# Shaping a nanobody against archaeal ribosomal protein eL30

The target is eL30, a small protein of the archaeal large ribosomal subunit. The site is an exposed β-strand edge, bordered by a short helix and both ends of the chain. The binder is a nanobody, numbered sequentially along its chain. All structures and outcomes here come from computation, and none has been confirmed by experiment.

Target: MNREDIRKELKKILNTGKVYYGVKQARKAIDRGEAKLIIVADNCPEKEEVQNWNIPKIMFDGDGIELGALCGKPFNVSVLTIVDEGEGRLLRMVK

Starting nanobody: QVQLVESGGGSVQAGGSLRLSCAASGSTSNINTMGWFRQAPGKEREGVAALIISTGSTYYANSVKGRFTVSLDNAKNTVYLQMNSLKPEDTALYYCAATLFVLFRGLRPREYNYWGQGTQVTVSA

In silico complex, binder last:
């Protein structure tokens, strides 16, 4: 799996699905049972916590600025929570 | 937590082969990626090979492609690095590493948080 494949699937998810940004929103989504997949930037300060979550989890091959840019955000994104993939198929690509 | 113990290092002449082993213990069912790294004196630790357990995908540094093979024995929770056609430039301390994340390629040390103590490989000209 490469950055181009992830970028394509993330665009589908962002356009047709539902996501949350940030570690606080990820914790809430996990507590509510909504989280399907976690994407974490390679420089995420909370990596130790995230790795122990019982949710499928991918480390993005880039920092939070790169992940933020993929999401169309002008800010750092350290944690991206996928709640609904919509037309995206990212979870199947890492199964 | 996860503990990693490497073995199989040693001295060999150029052109020879060695097989490294990395036995994982502890909470191993949650490991999603295992990798091999090496560090020669005066150099930075560099990625050698990685195996993504969930997909079976493998990745190699360009300098070892075609010569090294990473594999997994699920029953023994052990990852192997078969090193063939060894060169003096392969001389280094070799480390096993693991992470609970699925990784894209897995060749960057900062992507891993469980590390073994290392096993020395020395290749004589």
């Amino acid at each position: 799996m490469n950055r181009e494949d992830i970028r394509k699937e993330l665009k589908k998810i962002l356009n047709t699905g539902k996501v949350y940004y940030g570690v606080k929103q990820a914790r809430k989504a996990i507590d509510r049972g909504e989280a399907k997949l976690i994407i974490v930037a390679d420089n995420c300060p909370e990596k130790e916590e995230v790795q122990n979550w019982n949710i499928p989890k991918i480390m993005f091959d880039g920092d939070g600025i790169e992940l933020g840019a993929l999401c169309g955000k002008p800010f750092n994104v350290s944690v991206l929570t996928i709640v609904d993939e919509g037309e995206g198929r990212l979870l199947r690509m890492v199964k | 937590q996860v503990q990693l113990v490497e073995s199989g290092g040693g001295s060999v002449q150029a052109g020879g082969s060695l097989r490294l082993s990395c036995a994982a213990s502890g909470s191993t069912s949650n490991i999603n990626t295992m990798g091999w790294f090496r560090q020669a004196p005066g150099k930075e630790r560099e990625g050698v090979a990685a195996l993504i357990i969930s997909t079976g995908s493998t990745y190699y540094a360009n300098s070892v492609k075609g010569r090294f093979t990473v594999s997994l024995d699920n029953a023994k929770n052990t990852v192997y690095l078969q090193m063939n056609s060894l060169k003096p430039e392969d001389t280094a301390l070799y480390y096993c590493a693991a992470t609970l994340f699925v990784l894209f390629r897995g060749l960057r040390p900062r992507e891993y948080n469980y590390w073994g103590q290392g096993t020395q490989v020395t290749v004589s000209a």

Each candidate is built on and compared with the reference, the best design so far, which is initially the starting nanobody.

## CDR2 and the core of CDR3

We begin with S54N/Y59F in CDR2. The binder's Ser54 and Tyr59 hydrogen-bond to the target backbone at Val94 and Met1, respectively. Modeling suggests that the binder loses affinity. Asn54 only grazes Val94 and Lys95, and Phe59, lacking the hydroxyl, just brushes Met1. Both hydrogen bonds are gone, and either loss could be responsible.

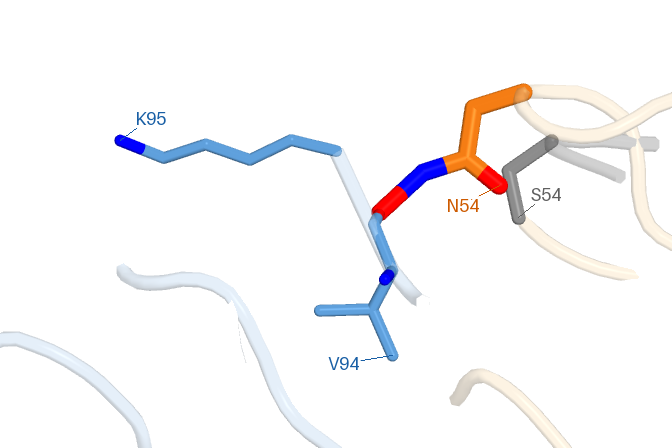
S54N beside Val94 and Lys95, with the old side chain gray, the new one orange and target residues blue. In every panel, a dashed line is a polar contact in that particular model; the description keeps to bonds found in a majority of the models.

S54D/F101M changes the same serine along with CDR3's Phe101, which nestles among the target's Val40, Val50, Gln51, Lys57 and Met59. Predicted recognition is far poorer than in the reference. No reliable binding mode emerges, so the added charge and the missing ring cannot be weighed separately.

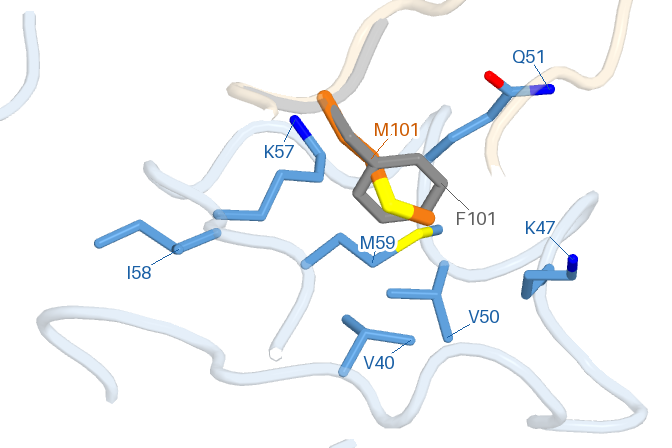
F101M among the target's Val40, Val50, Gln51, Lys57 and Met59.

S54Y/T55I enlarges two CDR2 residues that meet the target's Val94, Ser54 by its hydrogen bond and Thr55 by packing. The computed effect on binding is a reduction. Tyr54 now rests on Lys95 and Ile55 on Met93, packing that apparently does not repay the lost contacts with Val94.

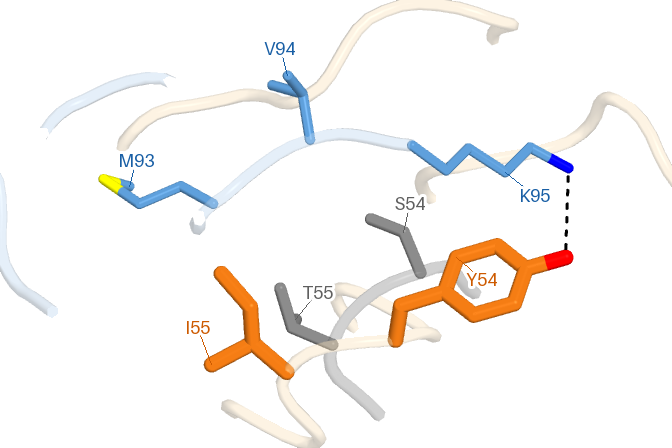
S54Y/T55I beside the target's Met93, Val94 and Lys95.

Y59W/F101Y swaps the aromatics that bond to the target's Met1 and occupy its pocket by Val40. Carrying these, the nanobody is expected to bind much more weakly, and its placement becomes uncertain. A hydroxyl may be unwelcome in that largely nonpolar pocket, though the bulkier tryptophan could also be at fault.

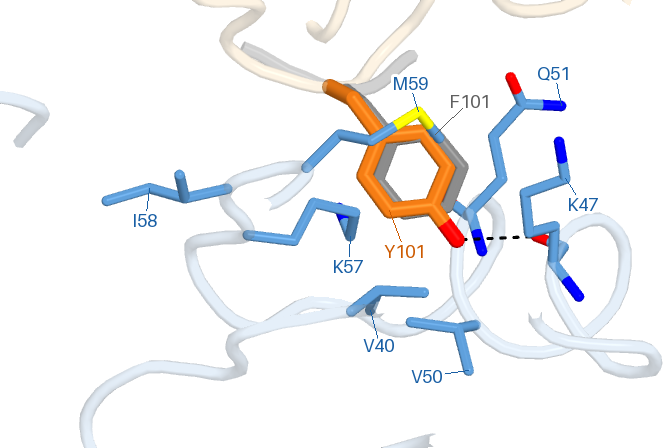
F101Y near the target's Val40, Val50 and Met59.

F101L alone replaces the ring in that pocket with a branched aliphatic group. Modeling suggests a large loss of affinity, with no dependable docking position. Leucine is still hydrophobic, so the pocket probably needs phenylalanine's size and flat shape as well.

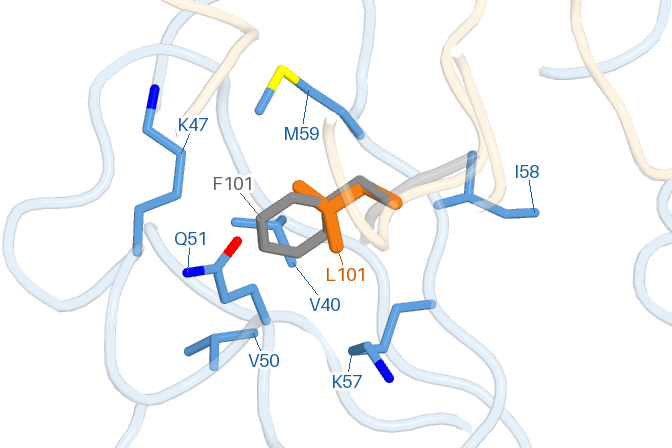
F101L among the target's Val40, Val50, Lys57 and Met59.

L103M alters a CDR3 leucine that lies against the target's Met59. In this variant, predicted recognition is far poorer, and the complex cannot be modeled with confidence. Leucine's branched shape may fit better than a flexible chain, but its modest contact hardly explains so large a drop.

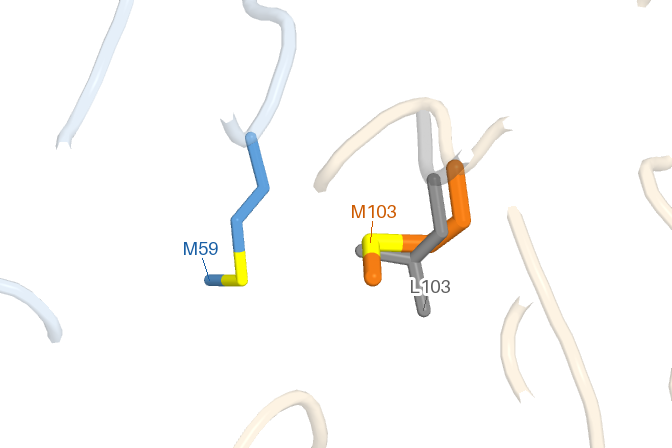
L103M next to the target's Met59.

S54E/F101L replaces both the serine bonded to the target's Val94 and the phenylalanine in the pocket. The modeled effect is a large reduction in binding, again without a trustworthy pose. F101L does this by itself, so we learn little about glutamate, except that it offers no rescue.

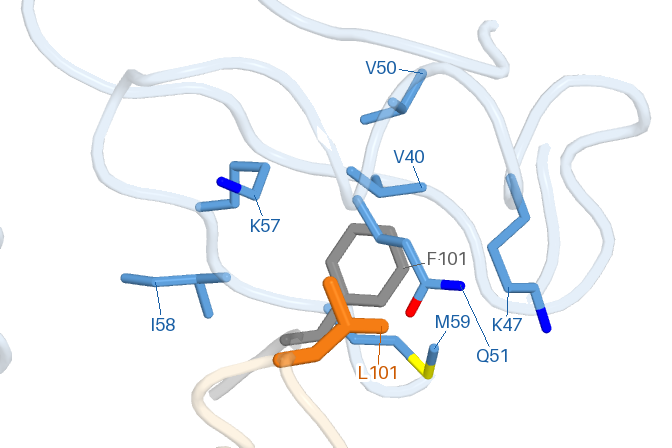
F101L with the target's Val40, Val50, Gln51 and Met59.

F101M on its own puts a flexible, sulfur-containing chain where the ring meets the target's Val40 and Val50. This candidate is predicted to be a weaker binder than the reference, and its orientation is unsettled. The penalty is milder than with leucine, perhaps because methionine reaches farther and adapts better to the space.

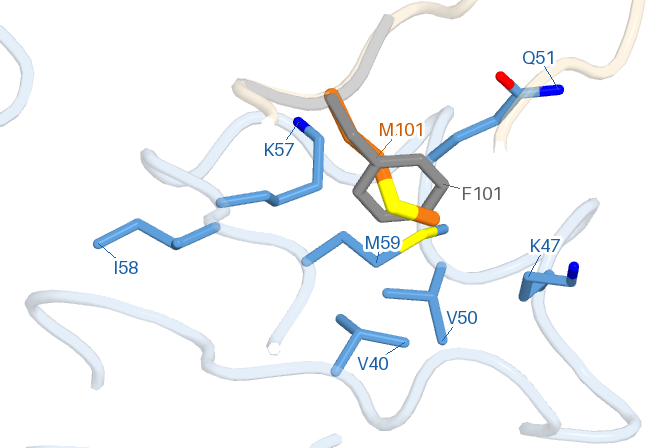
F101M facing the target's Val40, Val50, Lys57 and Met59.

## The flanks of CDR3

In L100N/R105S, the binder's Leu100 starts out against the target's Gln51, while Arg105 has no lasting contact. Modeling suggests that the binder gains affinity, and this becomes the reference. Asn100 keeps the packing and adds a hydrogen bond to the Gln51 backbone, a plausible benefit of an amide beside a polar residue. Ser105 remains free of the target. Meanwhile, the target's Asp61 loses both its salt bridge with Arg108 and its unfavorable closeness to Glu111. With so much shifting, neither mutation can take sole credit.

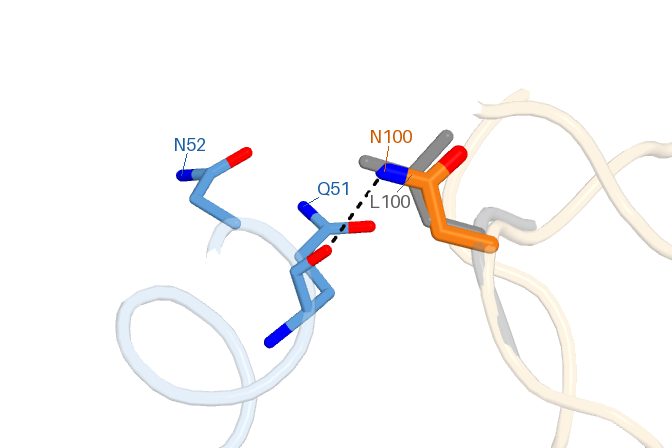
L100N beside the target's Gln51 and Asn52.

L103F/F104Q changes the leucine on the target's Met59 and the neighboring phenylalanine, which covers Arg3, Ile6, Ile58, Phe60 and Asp61. Predicted recognition is far poorer, with no convincing arrangement of the two proteins. Crowding at 103 or a polar amide on a partly hydrophobic patch could each account for it.

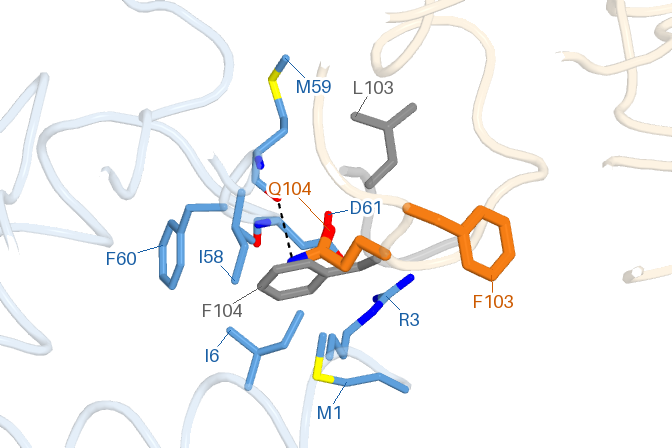
L103F/F104Q near the target's Arg3, Ile6, Met59, Phe60 and Asp61.

N113A trims a residue near the end of CDR3 that leans on the target's Gln51. The computed effect on binding is an improvement, and the mutation is carried forward. Ala113 still touches Gln51, which now gains hydrogen bonds from the binder's Thr99 and the backbone of Asn100. Phe101 also reaches Ile58. The smaller side chain probably lets the loop settle around the glutamine.

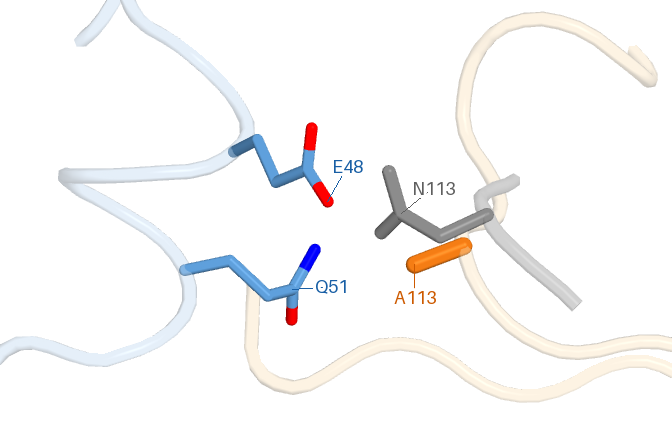
N113A with the target's Glu48 and Gln51.

## CDR1, the N-terminal patch and the strand edge

N32G/F104V pairs a change at CDR1's Asn32, which has no persistent target contact, with one at Phe104, now lying over the target's Arg3, Ile6, Met59, Phe60 and Asp61. The candidate is expected to bind about as well as the reference, which stays. Gly32 makes no steady contact, Val104 meets Asn2, Arg3, Ile6 and Asp61, and Phe101 loses Ile58. A small hydrophobic group seems sufficient at 104.

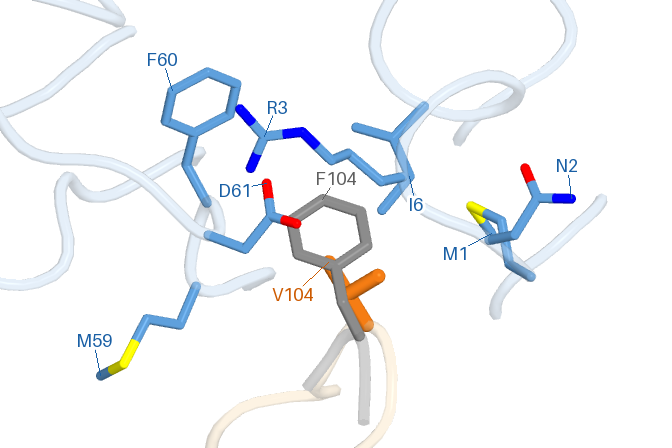
F104V beside the target's Asn2, Arg3, Ile6 and Asp61.

Next is V102T/R108Y. The binder's Val102 pairs backbone to backbone with Lys57 and Met59, as in a β-sheet, and its side chain contacts Ile58 and Val94. Arg108 by now forms a salt bridge with the target's Asp42 and touches Asp61. Modeling suggests a large loss of affinity and yields no credible pose. Threonine would bring a hydroxyl to a greasy spot and tyrosine cannot keep the salt bridge, so both are suspects.

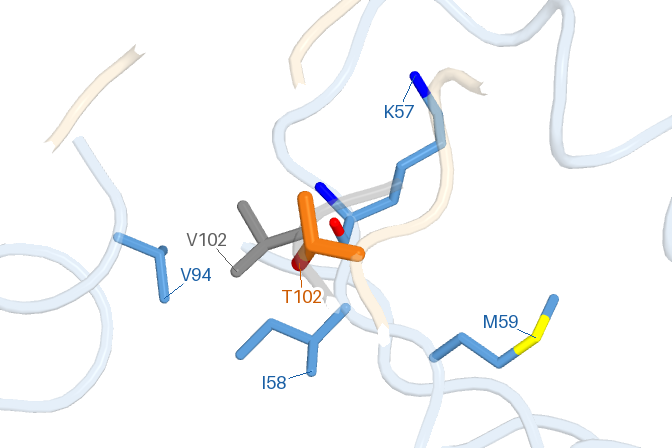
V102T laid onto the earlier design's pose, with the target's Lys57, Ile58, Met59 and Val94.

N32A/F104V again changes the noncontacting Asn32 and the ring over the target's Arg3 and Ile6. Predicted recognition is improved, and both mutations enter the reference. Val104 sits on Arg3, Ile6 and Asp61, while Phe101 loses Ile58 and Arg110 loses a backbone hydrogen bond to Lys47. These contacts do not explain the gain. Only position 32 distinguishes this from the glycine candidate, and since Ala32 has no stable target contact, it may help by keeping CDR1 less flexible than glycine would.

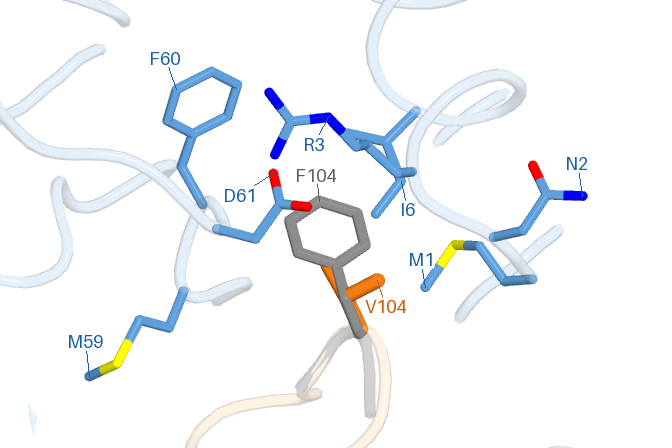
F104V with the target's Arg3, Ile6, Phe60 and Asp61.

## Around the target's Gln51

N100D/Y114W replaces the asparagine hydrogen-bonded to Gln51 and a tyrosine that only skims Gln51 and Asn52. The modeled effect is a large reduction in binding. Asp100 still touches Gln51 and gains a salt bridge with Lys57, but its hydrogen bonds to Gln51 vanish, as do the contacts from Thr99 and Ala113. Trp114 finds no steady partner. Aspartate lacks asparagine's donor group, and the new ion pair seems poor compensation, though the tryptophan may also disturb the loop.

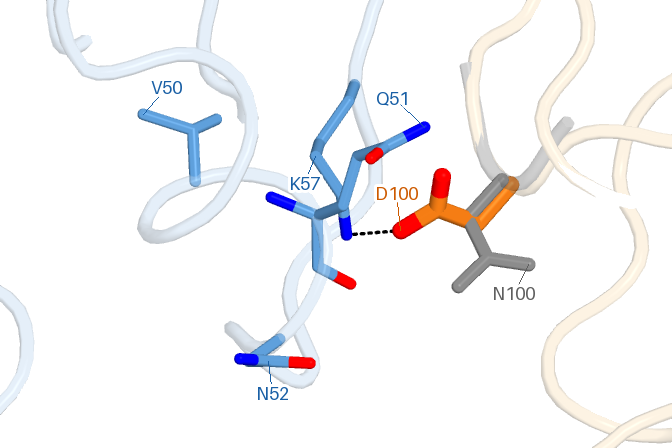
N100D among the target's Val50, Gln51, Asn52 and Lys57.

S57K/T99N changes the binder's Ser57, in glancing contact with Met1, and Thr99, hydrogen-bonded to Gln51. Carrying these, the nanobody is predicted to bind much more weakly. The new lysine likewise only grazes Met1 and Asn99 keeps the hydrogen bond, although Ala113 leaves Gln51. That suggests a shift in the loop, but the contacts leave the size of the loss unexplained.

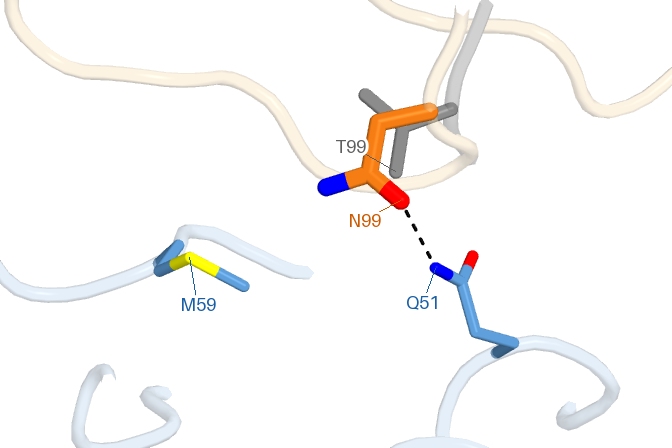
T99N near the target's Gln51 and Met59.

## The target's C-terminal end

S54R/V102T alters two binder residues that meet Val94: Ser54, which bonds to its backbone and now also touches Lys95, and the strand-pairing Val102. Modeling suggests a large loss of affinity, and the nanobody docks differently. Arg54 forms a salt bridge with Asp42, while Thr102 keeps only Met59, losing Lys57, Ile58 and Val94. Both candidates containing V102T fare badly, consistent with a need for a nonpolar side chain, though neither isolates it.

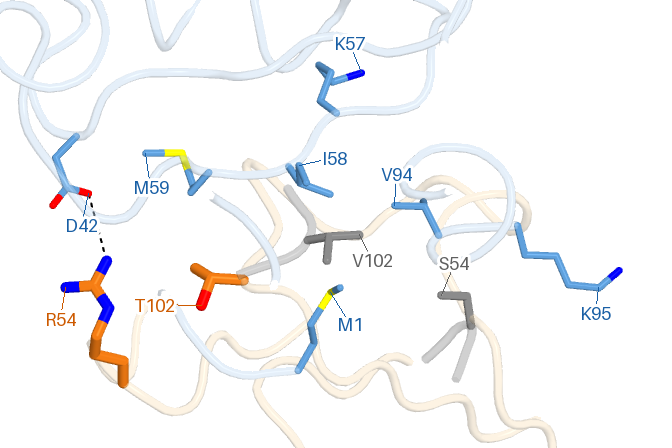
S54R/V102T with the target's Asp42, Lys57, Ile58, Met59 and Val94.

S54T adds a methyl group to the serine that meets the target's Val94 and Lys95. Predicted recognition is about equal to that of the reference, which is retained. Thr54 preserves both the hydrogen bond and the packing, suggesting that a short, hydroxyl-bearing side chain suits this position.

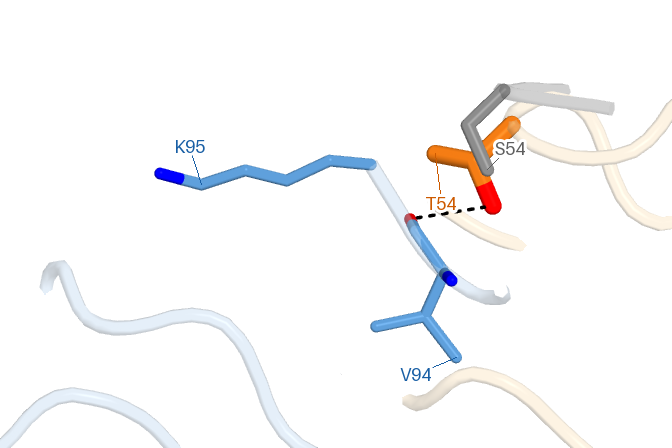
S54T beside the target's Val94 and Lys95.

## What eL30 asks of a binder

The best design carries N32A/L100N/F104V/R105S/N113A. Its interface is modeled with confidence, and it is predicted to bind far better than the starting nanobody.

Final nanobody: QVQLVESGGGSVQAGGSLRLSCAASGSTSNIATMGWFRQAPGKEREGVAALIISTGSTYYANSVKGRFTVSLDNAKNTVYLQMNSLKPEDTALYYCAATNFVLVSGLRPREYAYWGQGTQVTVSA

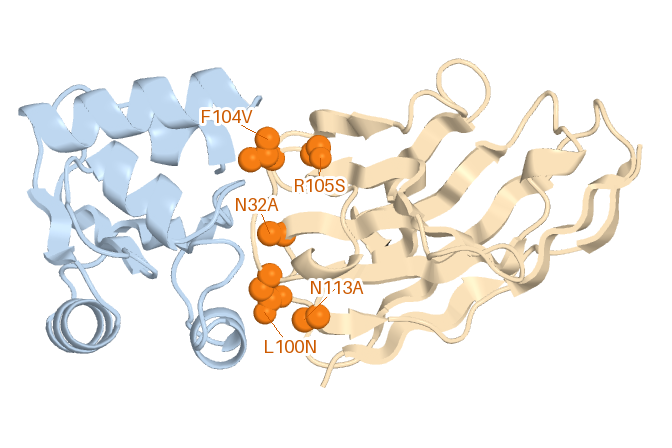
The final complex, with the target pale blue, the binder pale orange and side chains that differ from the start as orange spheres.

The predictions favor a hydrophobic CDR3 core along the target's strand: Phe101 in the pocket by Val40 and Val50, Val102 paired with Lys57 and Met59, and Leu103 against Met59. Valine suffices at 104, over Arg3 and Ile6. The target's Gln51 is best served by neutral hydrogen-bonding partners, Thr99 and Asn100, with a small Ala113 alongside.

At the rim, the favored binder has serine or threonine at 54 and tyrosine at 59 to reach the backbone of Val94 and Met1, while Arg108 and Arg110 pair with Asp42. Away from the contact surface, alanine is preferred to glycine at 32.

The clearest things to avoid are leucine or methionine at 101 and methionine at 103. Paired mutations also argue, less directly, against polar residues at 102 or 104, an acid at 100, and bulk or charge at 54. In these models, a new salt bridge does not make up for disrupting the strand pairing or the hydrogen bonds to Gln51.